Target, cell division protein FtsK/SpoIIIE from Actinomycetota (possibly a single domain): MSLLEFWPDYGPGPLLTEDGKPADLQSLGLSGELVEELECWNGQYAEEKIPVDGNGDSAWLGEGRSLLLRTRDALACDVEVVVTEPWWGEDPT

Starting nanobody, numbered sequentially along the chain: QVQLQESGGGSVQAGGSLTLSCAASGYKFSTLSMGWFRQAPGKENEGVAAIDFSGRFTTYADSVKGRFTISRDNAKDTVYLRMNSLKPEDTAIYYCASLRRRRGLSPDAAYWGQGTQVTVSS

Predicted structure:
Amino acid sequence: MSLLEFWPDYGPGPLLTEDGKPADLQSLGLSGELVEELECWNGQYAEEKIPVDGNGDSAWLGEGRSLLLRTRDALACDVEVVVTEPWWGEDPT
Amino acid sequence: QVQLQESGGGSVQAGGSLTLSCAASGYKFSTLSMGWFRQAPGKENEGVAAIDFSGRFTTYADSVKGRFTISRDNAKDTVYLRMNSLKPEDTAIYYCASLRRRRGLSPDAAYWGQGTQVTVSS
């Protein structure tokens, strides 16, 4: 079982490997279209997007939740994606 | 603009301990991920430790794991590096930095401190 973390951030993302480094999205078997959507969405990240000192950006957060589910559906069945932040629509690990 | 001020550097014998502090001002510290970097004479800048804005996630260079601990106190706008079991190889100028990435030891920092010297003698 391979483990990835959903973690949008400045620079490469939004998936991390277990050691906290950006995952190579091109190597995960995802469609080119989904890779582009993940990268474009992640590229919109800024501090105000997440609800740390405010409400965050509800539209951007909602897009993220949808991308999380679509990414899980597209990954091989032995690849797991976890979250560690409370705003992705499920209890963090 | 963020201003970062390191303190706590000095000289210590091998096996000793030292704690560095980095005070931040001029921005919302609670939104900043922070890191410590070091540069020894004749060597490239090296990431030492990083801590995310929430304090939940830390990352360490392999050379310091188990000996160094990064922490933060958001009430005091301060990040710390506790260094135990110091070795002569740890001798360097240590820099505090605010990181662009929320997680990990990326050298892509938005703001840097001026540095504080740590010298470990055998």

All structures here are computed rather than measured, as is every verdict on whether binding rises, falls or holds.

## Candidate 1: S30->K + R100->K

In the binder's CDR1, S30 only grazes target V52, while R100 in CDR3 rests against target Y10. With both substituted, predicted binding is improved, and this candidate becomes the reference.

K30 reaches target D53 and forms a salt bridge, and K100 keeps the Y10 contact. Nearby, binder R102 loses its salt bridge to target D9. The new charge pair is a plausible source of the gain, though neither lysine is tested alone.

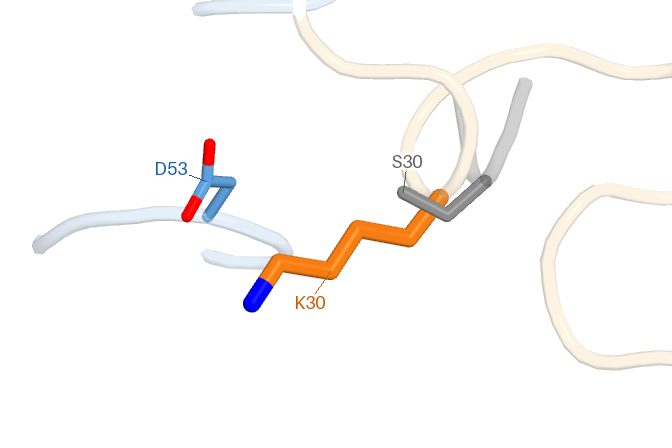
S30->K beside target D53, with the old side chain in gray, the new one in orange and target residues in blue. In every panel, a dashed line is a polar contact in that particular model; the text goes by what most predictions agree on, which may be fewer bonds.

## Candidate 2: K30->N + R102->H

Binder K30 pairs with target D53. R102, in CDR3, lies against target W7, D9, Y45 and I50, hydrogen-bonds to the P8 backbone and through its own backbone to D9, and forms a salt bridge with E85. The candidate underperforms badly in silico.

No reliable binding geometry emerges. Both substitutions give up a positive charge facing an acidic residue, and histidine probably cannot span arginine's many partners.

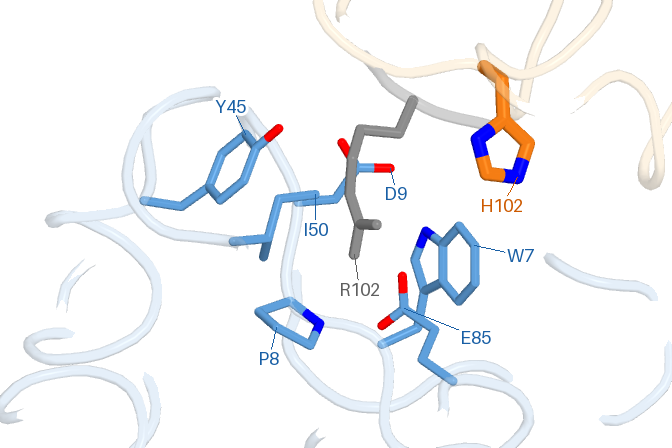
R102->H overlaid on the reference pose, among target W7, P8, D9, Y45, I50 and E85.

## Candidate 3: K100->I + R102->N

Binder K100 touches target Y10, and R102 occupies the site lined by target W7, D9, Y45, I50 and E85. Predicted binding is much weaker.

The binder cannot be placed with confidence. Asparagine is too short and neutral to mimic arginine, so position 102 is again the suspect, although I100 may contribute.

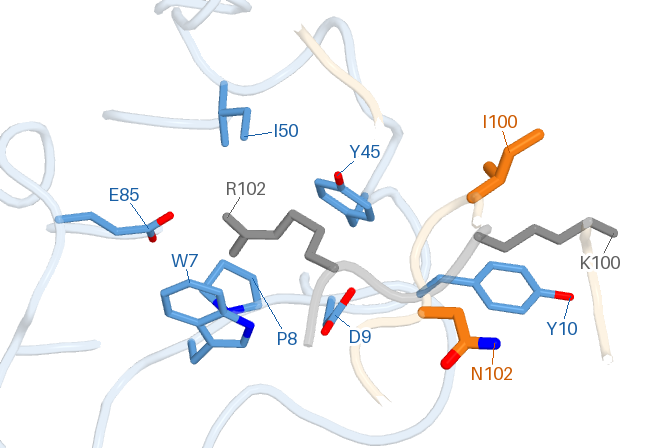
R102->N and K100->I overlaid on the reference pose, with target W7, D9, Y10, Y45 and E85 among the residues drawn.

## Candidate 4: R101->N

In the binder's CDR3, R101 packs against target D9, forms a salt bridge with it, and hydrogen-bonds to the backbone of Y10 and P12. This substitution is predicted to be severely damaging.

The modelled pose is too uncertain to yield contacts, but the loss belongs to position 101 alone. Arginine's long side chain and branched, charged tip can engage a carboxylate and backbone carbonyls at once, which asparagine is unlikely to match.

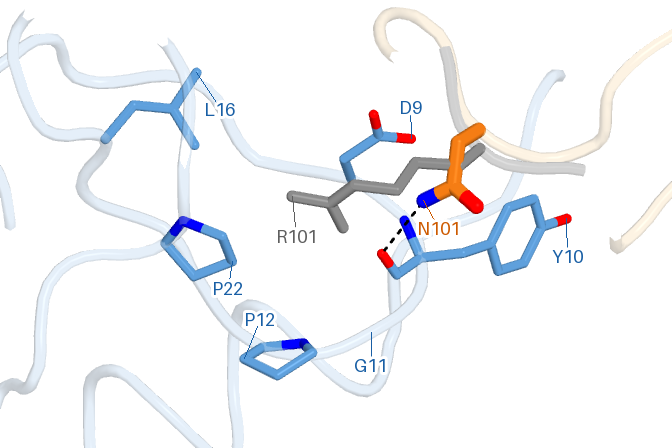
R101->N beside the target stretch from D9 to P12, with L16 and P22.

## Candidate 5: F53->Y + R101->H

Binder F53, in CDR2, sits on target I50 and V52, while R101 grips the target loop from D9 to P12. The pair is predicted to destabilize the complex greatly.

No dependable pose is found. Losing R101 could account for this, given candidate 4, so the result says little about the tyrosine.

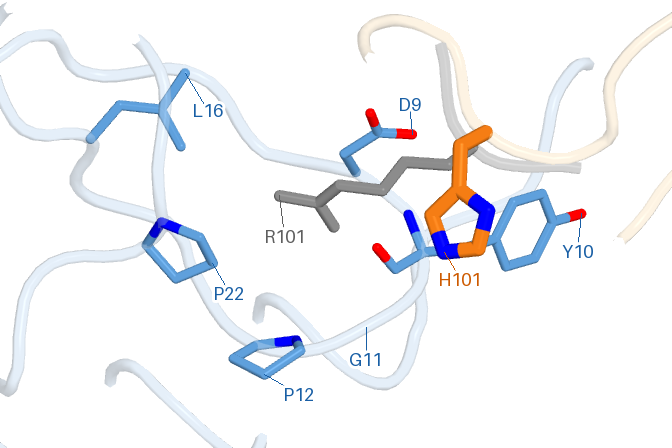
R101->H near target D9, Y10, G11 and P12.

## Candidate 6: R101->S

Serine replaces the binder arginine that contacts target D9 and the Y10 and P12 backbone. Predicted binding is sharply reduced.

The binder's placement is again unresolved. A small hydroxyl side chain can form hydrogen bonds, but it probably lacks the reach and charge this loop calls for.

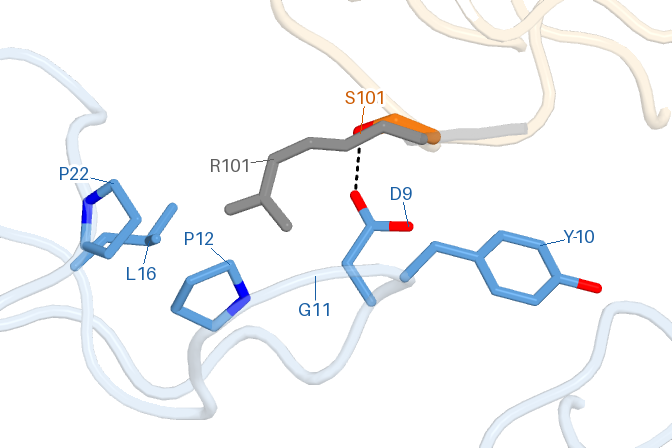
R101->S with target D9 to P12, L16 and P22.

## Candidate 7: T31->N + D108->S

Binder T31, in CDR1, contacts target V52 and D53, and D108 in CDR3 just brushes target Y10. Predicted binding is weaker, though the drop is smaller than in candidates 2 to 6.

There is no trustworthy pose to inspect. Threonine's methyl group may suit V52 better than an amide does, or D108 may help shape CDR3; the two possibilities cannot be separated.

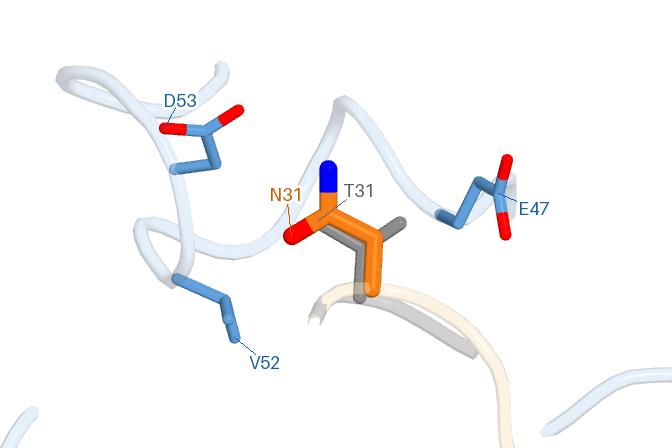
T31->N overlaid on the reference pose, near target E47, V52 and D53.

## Candidate 8: T31->R + F53->Y

In the reference, binder T31 lies against target V52 and D53, and binder F53 against target I50 and V52. The combination is predicted to be advantageous and becomes the new reference, retaining K30 and K100.

R31 gives up V52 but forms a salt bridge with target D53. Binder Y53 trades I50 for target W7 and W87, keeps V52, and hydrogen-bonds to E85. Tyrosine seems well matched to a nonpolar patch bordered by a carboxylate, although the credit cannot be divided between the substitutions. This also points to H101 as the main problem in candidate 5.

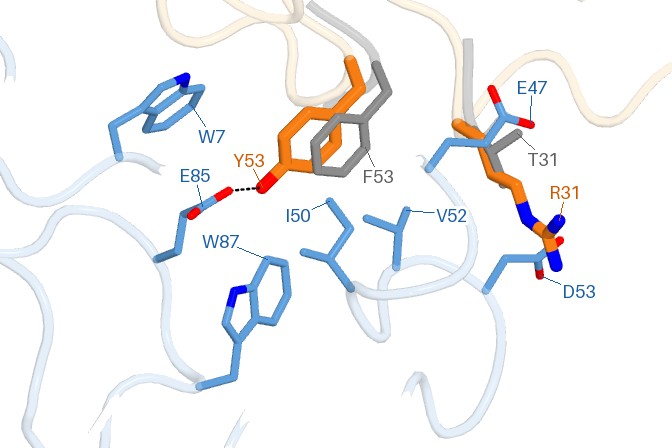
F53->Y and T31->R with target W7, E47, I50, V52, D53, E85 and W87.

## Candidate 9: R101->N

This substitution now meets the updated reference, where binder R101 packs against target D9 and P12 and retains its salt bridge and both backbone hydrogen bonds. Predicted binding is far weaker.

This time the contacts can be read. N101 still touches target D9 and bonds to the Y10 backbone, but the salt bridge and the P12 contacts disappear. Binder R103 also loses its backbone hydrogen bond to target D9 and its contact with L16, while R102 gains a hydrogen bond to target Y45. R101 thus appears to help seat the neighboring part of CDR3.

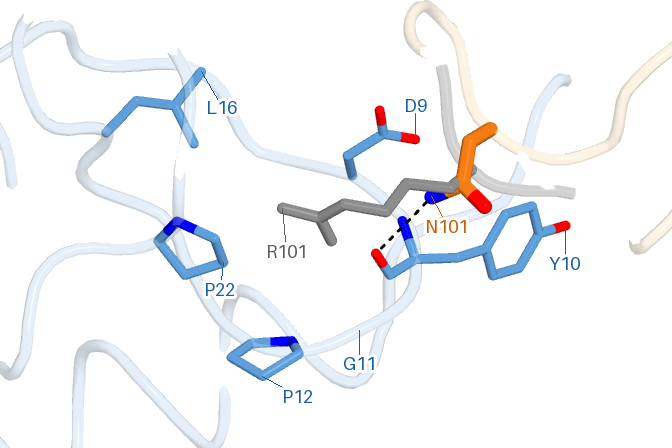
R101->N alongside target D9, Y10, P12 and L16.

## Candidate 10: Y27->L

Binder Y27, in CDR1, leans on target E47 and hydrogen-bonds to it. The leucine variant outperforms the reference in silico and takes its place.

L27 makes no persistent contact with the target, while binder R101 gains packing against target Y10. The contacts do not fully explain the result. Releasing E47 may let the binder settle better around CDR3, and that hydrogen bond is evidently dispensable in the model.

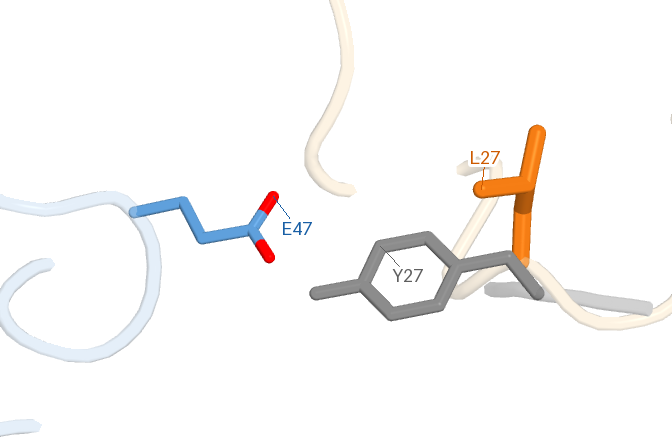
Y27->L next to target E47.

## Candidate 11: F57->G + R102->Q

Binder F57, in CDR2, covers target W7 and T84. R102 contacts target W7, P8, D9 and Y45 and pairs with E85. Together the substitutions are predicted to be highly damaging.

The calculation settles on no convincing pose. Glycine removes an aromatic ring and glutamine removes a charge, so target W7 probably loses support from two partners at once. Their separate costs are unknown.

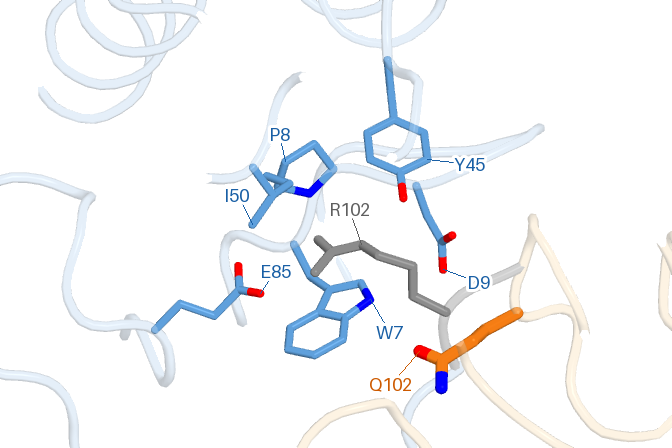
R102->Q overlaid on the reference pose, among target W7, P8, D9, Y45, I50 and E85.

## Candidate 12: D52->G + Y53->R

In the binder's CDR2, D52 makes only glancing contact with target W7, whereas Y53 packs against target W7, V52, E85 and W87 and hydrogen-bonds to E85. Predicted binding falls steeply.

The arrangement of the complex is uncertain. Arginine could in principle pair with E85, but it may fill this largely nonpolar patch less well than a ring. Glycine may also loosen CDR2.

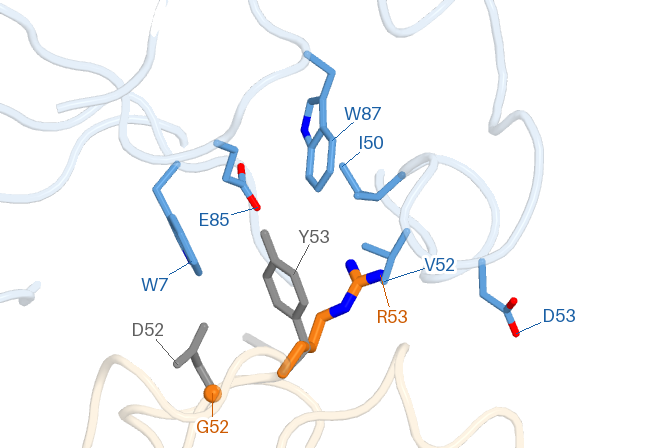
Y53->R and D52->G overlaid on the reference pose, with target W7, I50, V52, D53, E85 and W87.

## Candidate 13: Y53->Q + D108->Q

Binder Y53 sits among target W7, V52, E85 and W87, and binder D108 is at the fringe of target Y10. The double glutamine variant underperforms the reference by a wide margin in silico.

It has no well-defined pose. Glutamine can donate a hydrogen bond but offers no aromatic face to the tryptophans, a likely cost. D108 was also changed in candidate 7, so a role for it cannot be excluded.

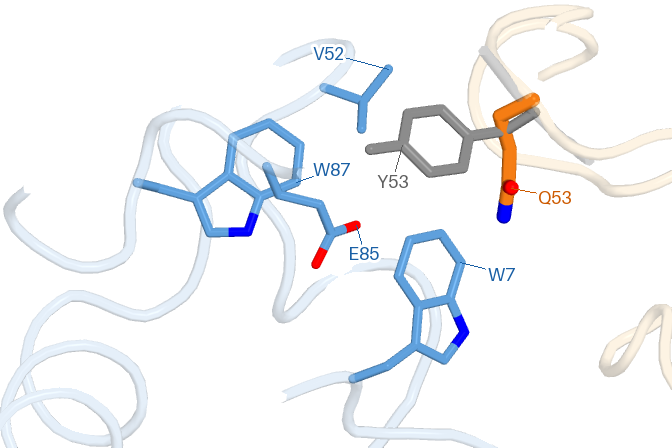
Y53->Q overlaid on the reference pose, near target W7, V52, E85 and W87.

## Candidate 14: K100->Y + R101->N

Binder K100 and R101 both touch target Y10, and R101 also holds target D9 and the loop backbone. These substitutions are predicted to destabilize the complex strongly.

No credible placement results. N101 was already very costly alone, and a tyrosine at 100 does not rescue it; the tyrosine's own effect remains unknown.

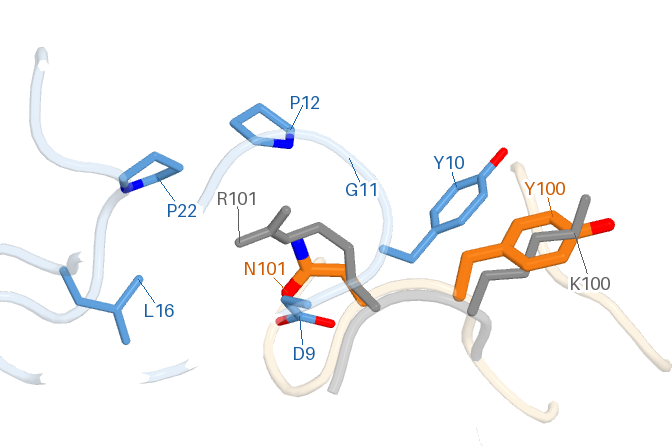
R101->N and K100->Y with target D9 to P12, L16 and P22.

## Candidate 15: Y53->A + R101->Y

Binder Y53 engages target W7, V52, E85 and W87, while R101 engages target D9, Y10 and P12. Predicted binding is greatly reduced.

The binder shifts, leaving A53 touching only target V52 and Y101 only target Y10. Binder R103 loses its backbone bond to target D9 and its L16 contact. Both positions keep some packing but lose their polar interactions, which probably weakens two anchors together.

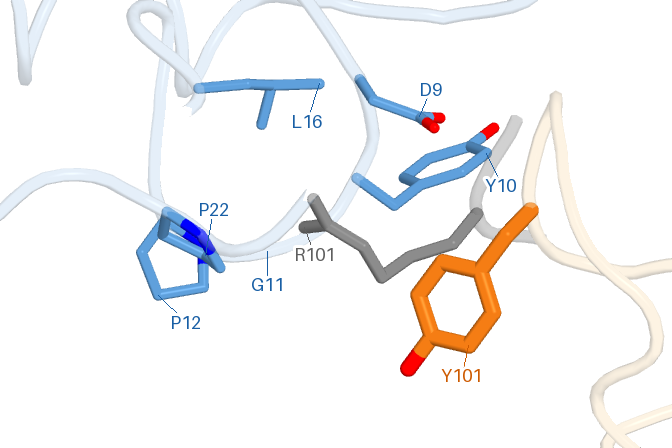
R101->Y beside target D9, Y10, P12 and L16.

## Candidate 16: R101->H

Histidine is now the sole change, replacing the binder arginine that pairs with target D9 and bonds to the Y10 and P12 backbone. The predicted damage is large.

H101 keeps the packing and backbone hydrogen bond with target Y10 but loses D9 and P12, and binder R103 no longer touches target L16. As with asparagine, holding Y10 is not enough. A short, mostly neutral side chain apparently cannot tie the whole loop together.

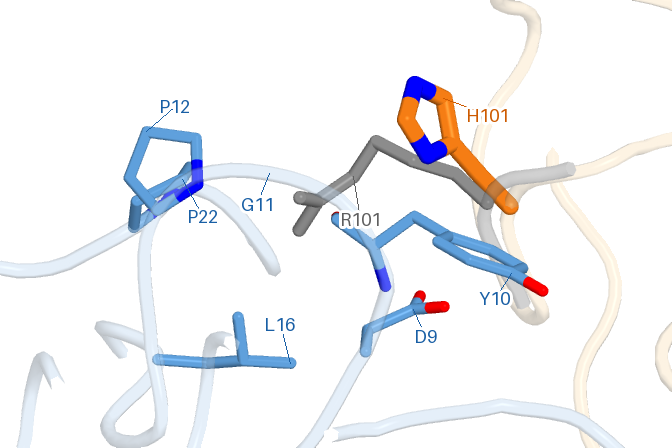
R101->H with target D9, Y10, G11, P12, L16 and P22.

## Candidate 17: D52->N

Binder D52 has only marginal contact with target W7, and asparagine is nearly the same size without the charge. The substitution is predicted to be very damaging.

The binder adopts a different pose, in which N52 hydrogen-bonds to the backbone of target T93. The slight original contact does not explain such a loss. The aspartate may organize the binder's own loops, which would also fit candidate 12, but that is conjecture.

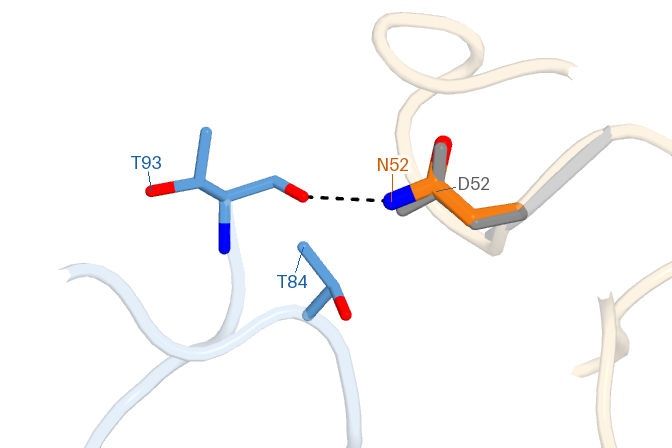
D52->N near target T84 and T93, with the reference binder overlaid on the new pose.

## What the predictions favor

Candidate 10 is the best design overall, carrying Y27->L + S30->K + T31->R + F53->Y + R100->K. Its predicted binding is far stronger than that of the starting nanobody, and its interface is modelled with confidence.

Final sequence: QVQLQESGGGSVQAGGSLTLSCAASGLKFKRLSMGWFRQAPGKENEGVAAIDYSGRFTTYADSVKGRFTISRDNAKDTVYLRMNSLKPEDTAIYYCASLKRRRGLSPDAAYWGQGTQVTVSS

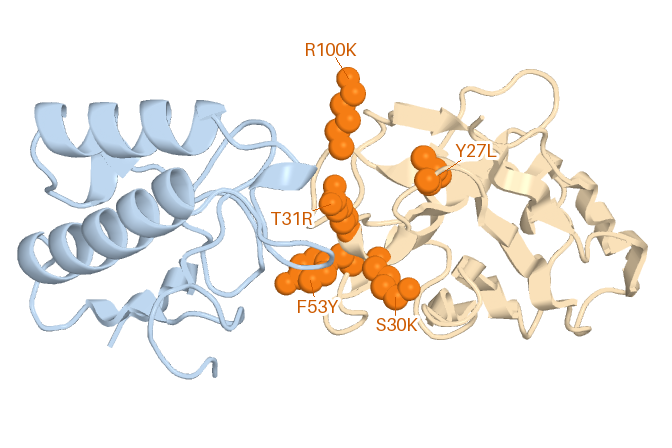
The whole final complex, with the target in pale blue, the binder in pale orange and the side chains that differ from the start as orange spheres.

Against this acidic target, the predictions favor a run of basic residues in CDR3. The clearest requirement is arginine at binder position 101, which pairs with target D9 and bonds to the Y10 and P12 backbone; asparagine, serine and histidine each sharply reduce predicted binding on their own. Binder R102 pairs with target E85 and packs against W7, D9 and Y45. Every candidate lacking it fares much worse, though each carries a second substitution. Binder R103, never varied, pairs with target E5 and contacts W7, D9 and L16, while K100 rests on target Y10.

In CDR2, aromatic side chains are favored around target W7. Tyrosine at binder position 53 also reaches target V52 and W87 and hydrogen-bonds to E85, and binder F57 covers W7 and T84. Binder R56, also unvaried, bonds to the backbone of target T84 and T93.

In CDR1, long basic side chains near target D53 accompany two of the gains, although in the final model K30 has no steady contact and R31 bonds to that residue's backbone. At binder position 27, leucine is preferred to tyrosine despite the lost contact with target E47.

The predictions argue against shortening or neutralizing binder R101 and R102 and, on the evidence of paired substitutions, against removing the rings at 53 and 57. They also favor keeping binder D52, since a residue with almost no target contact can still be costly to change.